User: The binder covers a patch of acidic side chains, glycine-containing loops and a few hydrophobic residues on a Knr4/Smi1-like domain-containing protein from Snodgrassella.

The target sequence is: MKHISKNDVINLIEQNQNLVDFGTAEDAVSTLHIKKAEDFLGLPFTDSYKWFLNHYTGGSICGDEIFSLYEGFDYYDSYNFNTDIAYSGDIVYHHIIKLKNKLRTDKQLFMFHSDIDGEFFFDYTKYENNECPIYIYWSEDESMFYAQNFLEFLYKRIKECQ

The starting design, a 92-residue minibinder, is: DEEPYYFLKKIFRKKIKLLVKKFQYLRKLLRRNRDDDEKAEELRELMRKVREKIILYVKYFEQVLPYIGPDDDDREFLREAYKFLEEAEKEL

Predicted complex (target, then binder):
């Protein structure tokens, strides 16, 4: 699979609405919220991931959640009980939790979890031209390449879920 | 201040919907793998864990409603969630 366009992804989503549960651009977080998250993470979100946030907001593919930006999450008060229950699908919250693992680094931004296949992350050691490849940890310490960018991730994941 | 409870209601509703979709997908995989006893049991265990999470989030959704007042959509959503949980229990 050499190149996946935004239109390829849009068409696939429309043809598979029974498999995905995404939001809409009406519910998208603000540019200011995105910048606040990037500043906190110390990482720029990729162009393809920001495109998804702006058009679909977040959601799931076959019940597996794509981590996104949740309204009301206070990055500086992340240790209370309500935060864990409500905001575990927030990409910033998940990054905070992952940094407590000695086998993980601040260059790995986790954005999707499958109970069957493992944990997916943007590999920022390979960030280039406003994009990152996506890798999957299928065990505690073994990872493999999954997709060239977030558009290919979306396309492949929906196809695999069919 | 009702704003935090409004956010929590939206979040818990979304979590319940996501988990219902996950249960339905696992059910599909179970049907595809019913001849593989080891894989089928693994899928049933995942389905049990998902059902337990749905129960938990339904309770949290209910705990939010007194603070903001439920509407007809909230009541219908709860009825559907409890119906789903009853049907899922019979499957497992």
């Amino acid at each position: 699979m050499k190149h996946i366009s935004k239109n390829d992804v849009i068409n696939l989503i429309e043809q598979n609405q029974n498999l995905v549960d995404f939001g809409t651009a009406e519910d998208a977080v603000s540019t200011l919220h995105i910048k606040k998250a990037e500043d906190f993470l110390g990482l720029p979100f990729t162009d393809s991931y920001k495109w998804f946030l702006n058009h679909y907001t977040g959601g799931s593919i076959c019940g597996d959640e794509i981590f996104s930006l949740y309204e009301g999450f206070d990055y500086y008060d992340s240790y209370n009980f309500n935060t864990d229950i409500a905001y575990s699908g927030d990409i910033v919250y998940h990054h905070i939790i992952k940094l407590k693992n000695k086998l993980r680094t601040d260059k790995q931004l986790f954005m999707f979890h499958s109970d069957i296949d493992g944990e997916f992350f943007f590999d920022y050691t390979k960030y280039e031209n406003n994009e990152c490849p996506i890798y999957i940890y299928w065990s505690e310490d073994e990872s493999m390449f999954y997709a060239q960018n977030f558009l290919e991730f979306l396309y492949k994941r929906i196809k695999e879920c069919q | 201040d009702e704003e935090p409870y409004y956010f929590l209601k939206k979040i818990f509703r979304k979590k319940i919907k996501l988990l219902v979709k996950k249960f339905q997908y696992l059910r599909k995989l179970l049907r595809r793998n019913r001849d593989d006893d080891e894989k089928a049991e693994e899928l049933r265990e995942l389905m049990r864990k998902v059902r337990e999470k749905i129960i938990l989030y339904v309770k949290y959704f209910e705990q939010v409603l007194p603070y903001i007042g439920p509407d007809d959509d909230d009541r219908e959503f709860l009825r559907e969630a409890y119906k789903f949980l009853e049907e899922a229990e019979k499957e497992l």

How do they meet?

Advisor: The binder's first helix runs along the patch, while its second reaches target Ile85 and Asp115. All structures and binding effects here are computed estimates, untested by experiment.

User: Binder Phe12 and Tyr60 rest on target Ile85, with Phe12 also on Ala86. Binder Lys21 grazes target Asn18 and Gly63, and Leu29 grazes Ile116. Is predicted binding better or worse after Phe12→Leu + Lys21→Gly + Leu29→Val + Tyr60→Asn?

Advisor: Far worse, so the starting design stays. Leu12 keeps only target Ile85, Asn60 hardly reaches it, and Val29 touches nothing. Thinner hydrophobic cover may contribute, as may glycine loosening the helix.

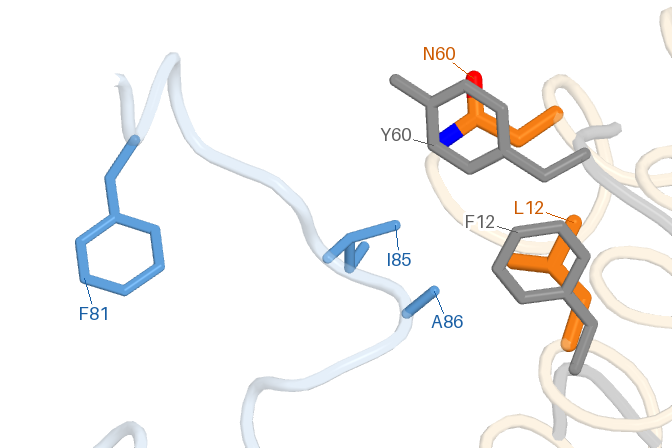
Phe12→Leu + Tyr60→Asn near target Ile85 and Ala86, with old side chains gray, new ones orange and target residues blue. Each close-up shows one of several predicted models, with close polar atoms joined by dashes; a bond that most other predictions lack is treated as absent in the text.

User: Binder Leu18 lies against target Ser60, Gly63 and Glu65. Is Leu18→Asp a predicted downgrade?

Advisor: No, an upgrade, and it becomes the best design so far. Asp18 hydrogen-bonds to target Ser60, which may outweigh the like charges of nearby Asp21 and Glu65. Binder Arg32 also gains a backbone hydrogen bond to target Gln162, though some contacts at the helix's other end go.

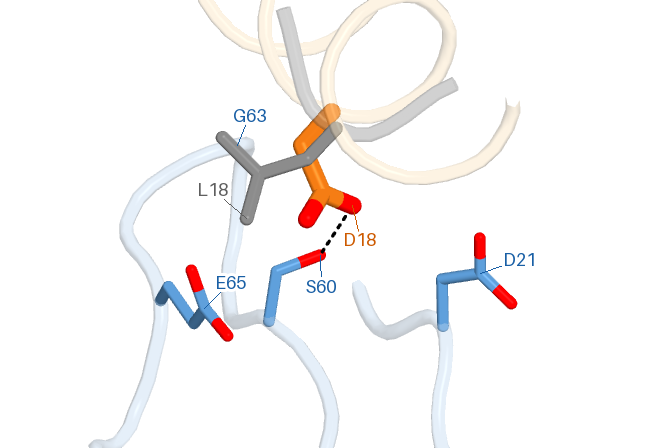
Leu18→Asp among target Asp21, Ser60, Gly63 and Glu65.

User: Binder Asp37, in the second helix, has no lasting target contact. What affinity change is expected for Asp37→Glu?

Advisor: None to speak of, and it is not kept. Glu37 keeps the charge and likewise stays clear of the target.

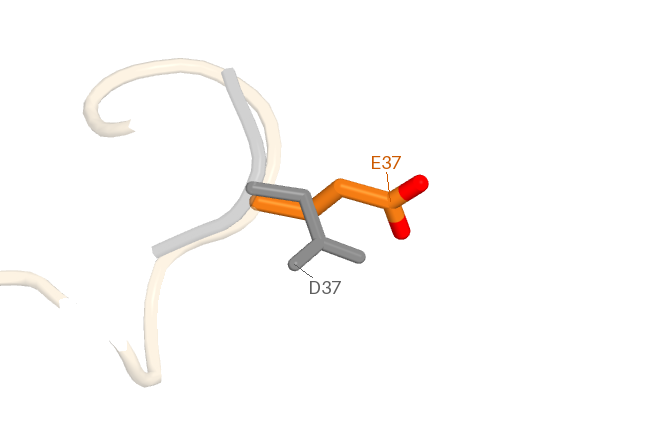
Asp37→Glu, with no target residue close enough to draw.

User: Binder Lys17 grazes target Asp21, Lys21 skims Asn18 through Asp21 plus Cys62 and Gly63, and Glu42 and Lys83 touch nothing. Is predicted binding lower or higher after Lys17→Arg + Lys21→Met + Glu42→Phe + Lys83→Glu?

Advisor: Higher, and all four carry forward in the best design so far. Arg17 forms a salt bridge with target Asp21, and Met21 settles against Leu19, Cys62 and Gly63. Phe42 only brushes target Asp115 and Ile116, while Glu83 makes no contact. The bridge and packing could both help, but neither is isolated.

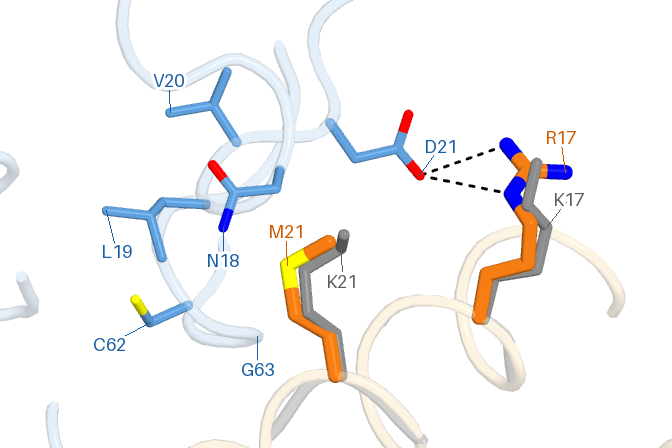
Lys21→Met + Lys17→Arg near target Leu19, Asp21, Cys62 and Gly63.

User: Would giving up that methionine packing through Met21→Asn make modeled binding better or worse?

Advisor: Neither, it should be similar, so Met21 stays. Asn21 touches lightly, and binder Lys14 loses its hydrogen bond to the backbone of target Asp21. Neither that bond nor the packing seems essential.

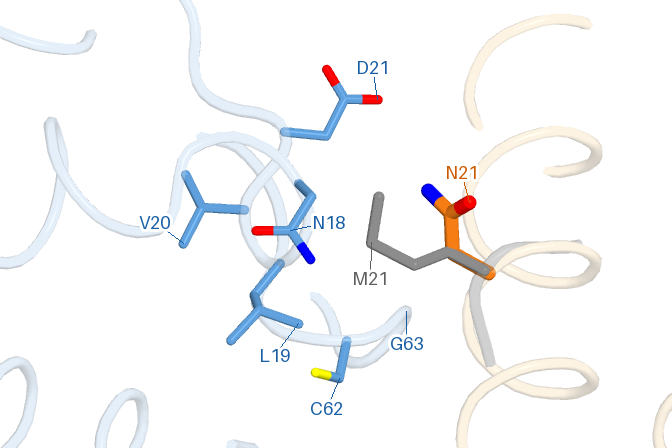
Met21→Asn beside target Leu19, Cys62 and Gly63.

User: Binder Phe42 brushes target Asp115 and Ile116. Should Phe42→His count as a predicted downgrade?

Advisor: No, essentially a lateral move, and Phe42 stays. His42 loses a contact that was probably too light to matter.

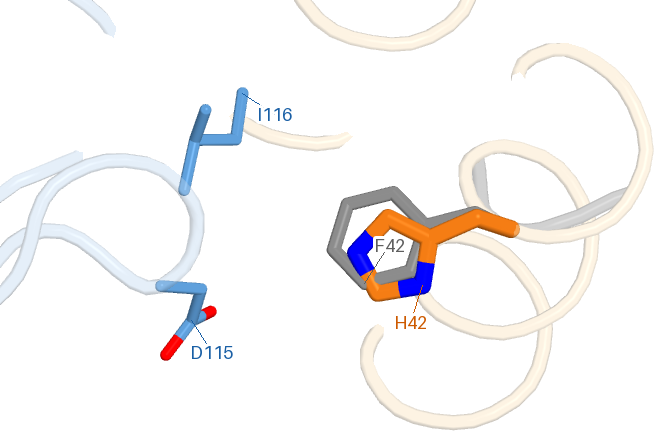
Phe42→His near target Asp115 and Ile116.

User: Binder Lys14 and Arg17 form salt bridges with target Asp21, Tyr25 rests on Cys62 and Cys161, and Leu46 on Asp115. What affinity change is expected for Lys14→Arg + Arg17→Tyr + Tyr25→Phe + Leu46→Ile?

Advisor: A large decrease, and the variant is dropped. Phe25 and Ile46 keep their partners, but Arg14 barely reaches target Asp21 and Tyr17 merely leans on it. Leaving that carboxylate without a salt bridge is a plausible cause.

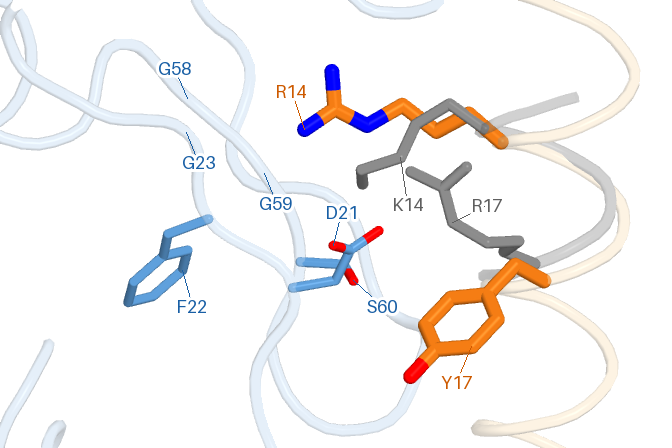
Lys14→Arg + Arg17→Tyr around target Asp21.

User: Binder Lys15 pairs with target Glu65 and hydrogen-bonds to Ser88, while Lys22 pairs with Asp64 and Asp115. Met21 lies on target Leu19, Cys62 and Gly63, and Leu46 on Asp115. Is predicted binding lower or higher after Lys15→Phe + Met21→Tyr + Lys22→Asn + Leu46→Lys?

Advisor: Much lower, so nothing is kept. No reliable bound arrangement emerges, leaving the new contacts unknown. Removing both lysines from their acidic partners may be responsible.

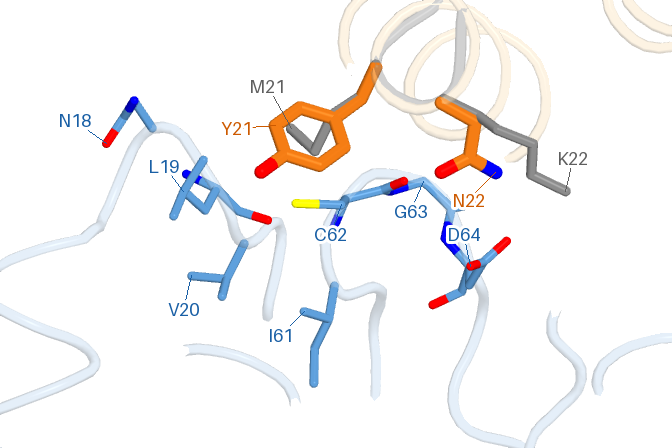
Met21→Tyr + Lys22→Asn overlaid on the earlier pose, near target Leu19, Gly63 and Asp64.

User: Binder Lys14 holds target Asp21, Met21 covers Leu19, Cys62 and Gly63, Tyr60 meets Ile85, and Asp72 touches nothing. Is modeled binding better or worse after Lys14→Ser + Met21→Asn + Tyr60→Gly + Asp72→Glu?

Advisor: Worse, apparently, and the variant is set aside. Ser14, Gly60 and Glu72 make no steady contact, and Asn21 touches only lightly. Since Met21→Asn alone is neutral, suspicion falls on the lost salt bridge and lost tyrosine packing.

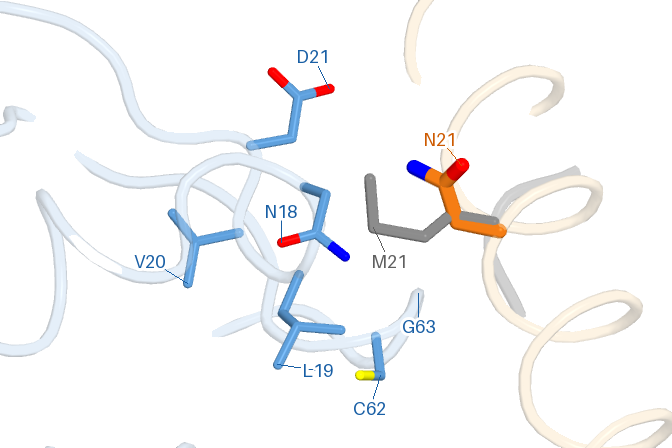
Met21→Asn near target Leu19, Cys62 and Gly63.

User: Binder Lys15 engages target Glu65 and Ser88, Arg17 engages Asp21, Tyr25 covers Cys62 and Cys161, and Tyr57 covers Ile85. Is Lys15→Tyr + Arg17→Ala + Tyr25→Leu + Tyr57→Asp a predicted downgrade?

Advisor: Yes, a steep one, and it is discarded. The model cannot place this binder with confidence. Stripping positive charges while putting a carboxylate beside hydrophobic target Ile85 could explain that.

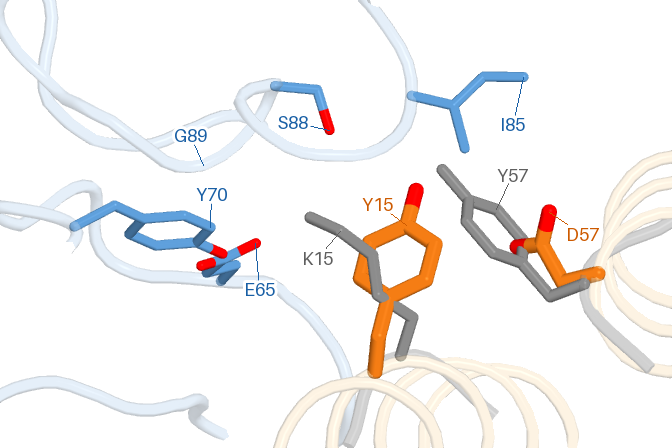
Lys15→Tyr + Tyr57→Asp overlaid on the earlier pose, near target Glu65, Ile85 and Ser88.

User: Binder Arg17 pairs with target Asp21, and Lys22 with Asp64 and Asp115. Leu26 grazes target Ile116, and Leu46 rests on Asp115. What affinity change is expected for Arg17→Ala + Lys22→Met + Leu26→Ala + Leu46→Ile?

Advisor: A large decrease, again without a dependable pose, so none is kept. Methionine has roughly lysine's reach but no charge, and alanine has neither, which points tentatively to the missing salt bridges.

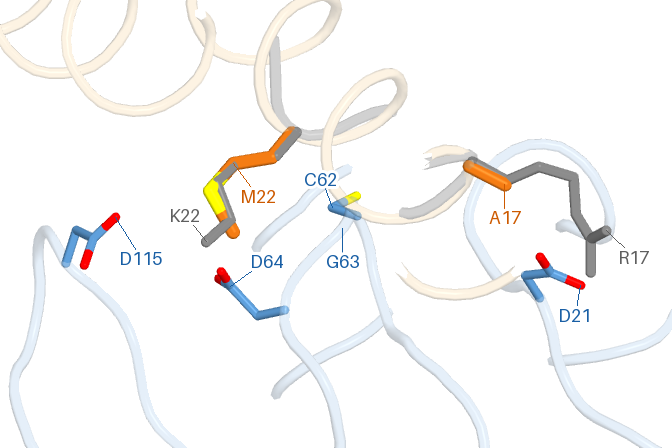
Lys22→Met + Arg17→Ala overlaid on the earlier pose, near target Asp21, Asp64 and Asp115.

User: Binder Lys14 holds target Asp21, Asp18 hydrogen-bonds to Ser60, Met21 covers Leu19, Cys62 and Gly63, and Lys28 bonds to the Cys161 backbone. Is predicted binding lower or higher after Lys14→Tyr + Asp18→Ile + Met21→Asn + Lys28→Met?

Advisor: Neither, essentially the same, so the best design so far stands. The binder shifts: Tyr14 hydrogen-bonds to the target Gly59 backbone and lies against Tyr70, Ile18 rests on Ser60 and Glu65, and Asn21 bonds to target Asp21. Met28 makes only glancing contact, while binder Lys10 pairs with target Glu71. These gains may offset the losses.

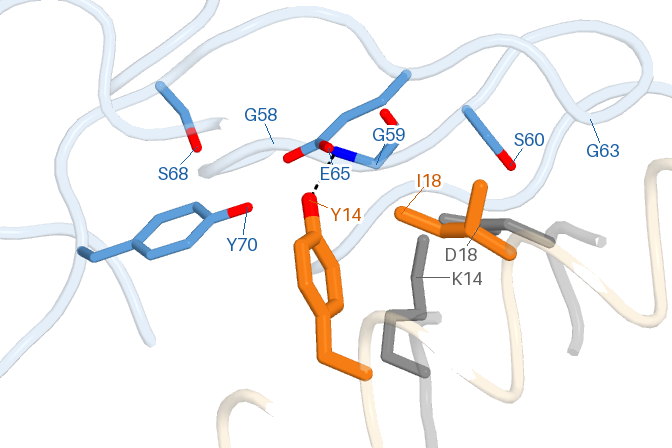
Lys14→Tyr + Asp18→Ile near target Gly59, Ser60, Glu65 and Tyr70.

User: Would trimming the side chain on target Leu19, Cys62 and Gly63 with Met21→Ala make modeled binding better or worse?

Advisor: Neither, it should be similar, and Met21 stays. Ala21 just grazes target Cys62 and Gly63, and binder Lys14 again loses its backbone hydrogen bond. Bulk seems optional here.

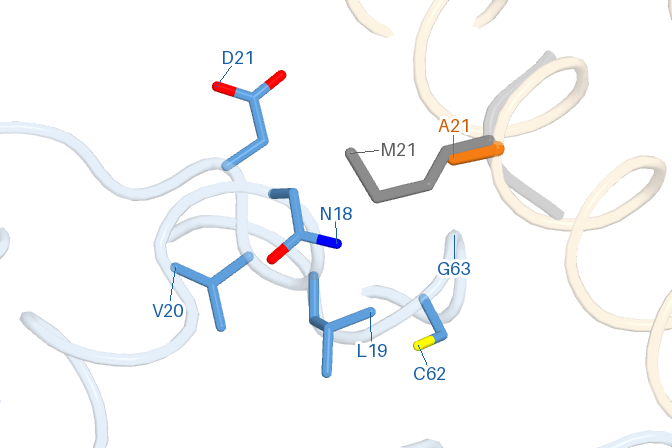
Met21→Ala beside target Leu19, Cys62 and Gly63.

User: Binder Arg32 hydrogen-bonds to the backbone of target Gln162. Is Arg32→Glu a predicted downgrade?

Advisor: No, a sideways step that is not adopted. Glu32 makes no contact, but binder Lys28 switches from target Cys161 to Gln162, perhaps compensating.

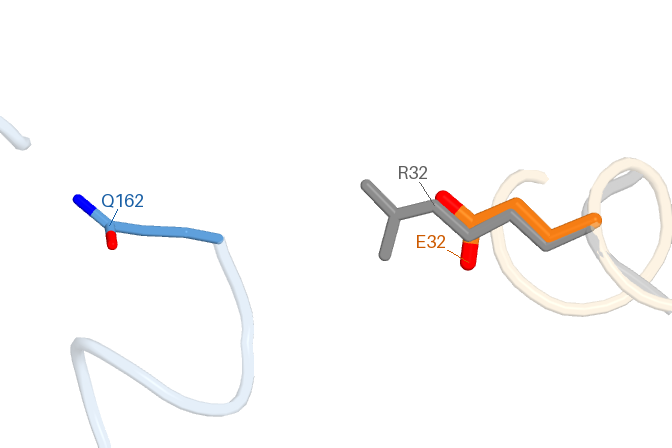
Arg32→Glu near target Gln162.

User: Binder Leu46 rests on target Asp115. What affinity change is expected for Leu46→Val?

Advisor: Nothing appreciable, so Leu46 stays. Val46 still reaches target Asp115, and binder Leu26 now lies against Ile116. A smaller hydrophobic side chain appears sufficient.

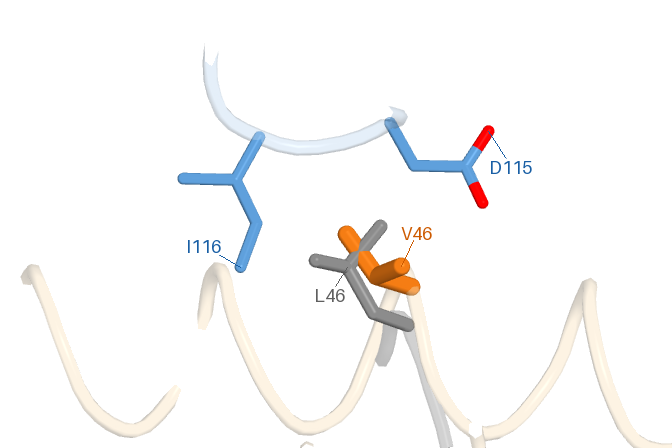
Leu46→Val beside target Asp115 and Ile116.

User: Is predicted binding lower or higher after Phe42→Gln, replacing the ring that skims target Asp115 and Ile116?

Advisor: Essentially the same, and Phe42 remains. Like histidine, glutamine makes no steady contact, suggesting this position contributes little.

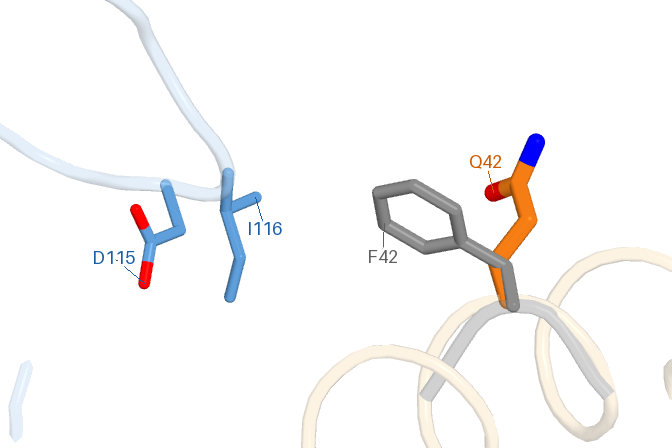
Phe42→Gln near target Asp115 and Ile116.

User: Binder Leu8 grazes target Ala86, Met21 covers Leu19, Cys62 and Gly63, Arg32 bonds to Gln162, and Tyr57 rests on Ile85. Is modeled binding better or worse after Leu8→Met + Met21→Ala + Arg32→His + Tyr57→Lys?

Advisor: Far worse, and the variant is dropped. Met8 and His32 touch nothing, Ala21 touches little, and Lys57 only skims target Asp84 and Ile85. Binder Ile11 also leaves target Tyr70. Met21→Ala and a different replacement of Arg32 are each tolerated alone, so losing the Tyr57 ring is the leading suspect.

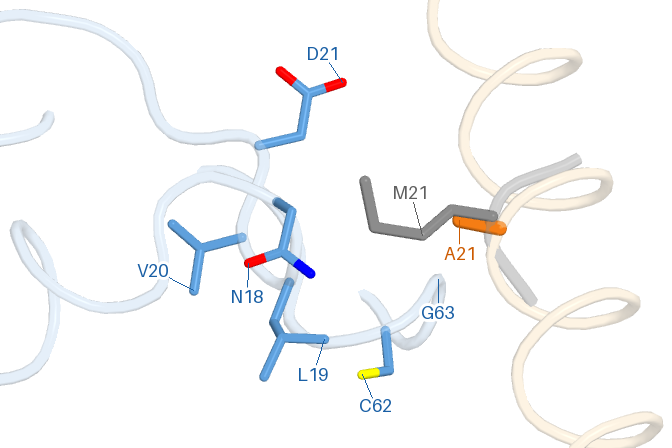
Met21→Ala near target Leu19, Cys62 and Gly63.

User: Binder Leu8 grazes target Ala86, Lys15 engages Glu65 and Ser88, Asp18 bonds to Ser60, and Met21 covers Leu19, Cys62 and Gly63. Is Leu8→Ala + Lys15→Val + Asp18→Tyr + Met21→Leu a predicted downgrade?

Advisor: Yes, and it is not kept. Ala8 and Val15 lose contact, while Leu21 keeps target Cys62 and Gly63. Tyr18 spreads over target Asp21, Gly59, Ser60 and Glu65, and binder Lys14 loses hold of Asp21. The added packing probably cannot replace the lost polar pairings.

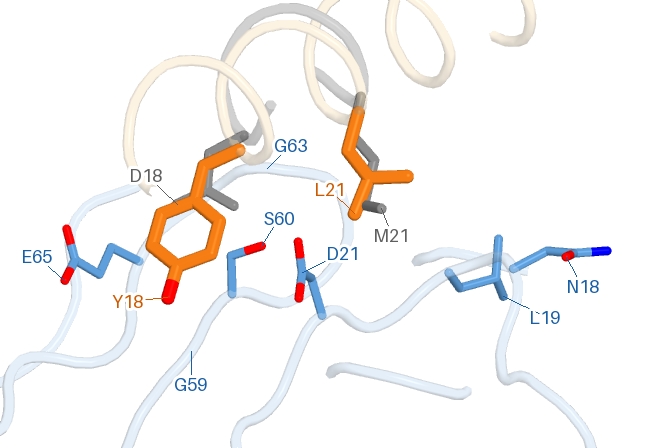
Asp18→Tyr + Met21→Leu near target Asp21, Ser60, Gly63 and Glu65.

User: Which design is best overall?

Advisor: The one carrying Lys17→Arg + Leu18→Asp + Lys21→Met + Glu42→Phe + Lys83→Glu. It has a confidently modeled interface and is predicted to bind far better than the starting design.

Its sequence is: DEEPYYFLKKIFRKKIRDLVMKFQYLRKLLRRNRDDDEKAEFLRELMRKVREKIILYVKYFEQVLPYIGPDDDDREFLREAYEFLEEAEKEL

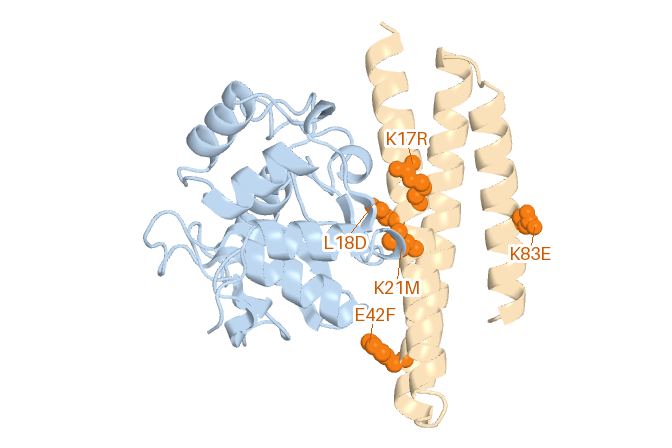
The whole final complex, with the target pale blue, the binder pale orange and side chains that differ from the start as orange spheres.

User: What does this target want from a binder?

Advisor: The predictions favor positive side chains along the first helix: binder Lys15 facing target Glu65, Lys22 facing Asp64 and Asp115, and Arg17 and Lys14 facing Asp21. They also favor the rings of binder Phe12, Tyr57 and Tyr60 around target Ile85, with Tyr25 retained over Cys62 and Cys161. These preferences come from combined swaps, so individual contributions are uncertain.

The one isolated gain is aspartate at binder position 18, hydrogen-bonding to target Ser60, although a shifted pose accommodates isoleucine there alongside Tyr14. Binder positions 21, 32, 37, 42 and 46 tolerate the single swaps tried. The predictions argue against leaving the target's carboxylates unpaired, or replacing the rings around its Ile85 with small or charged side chains.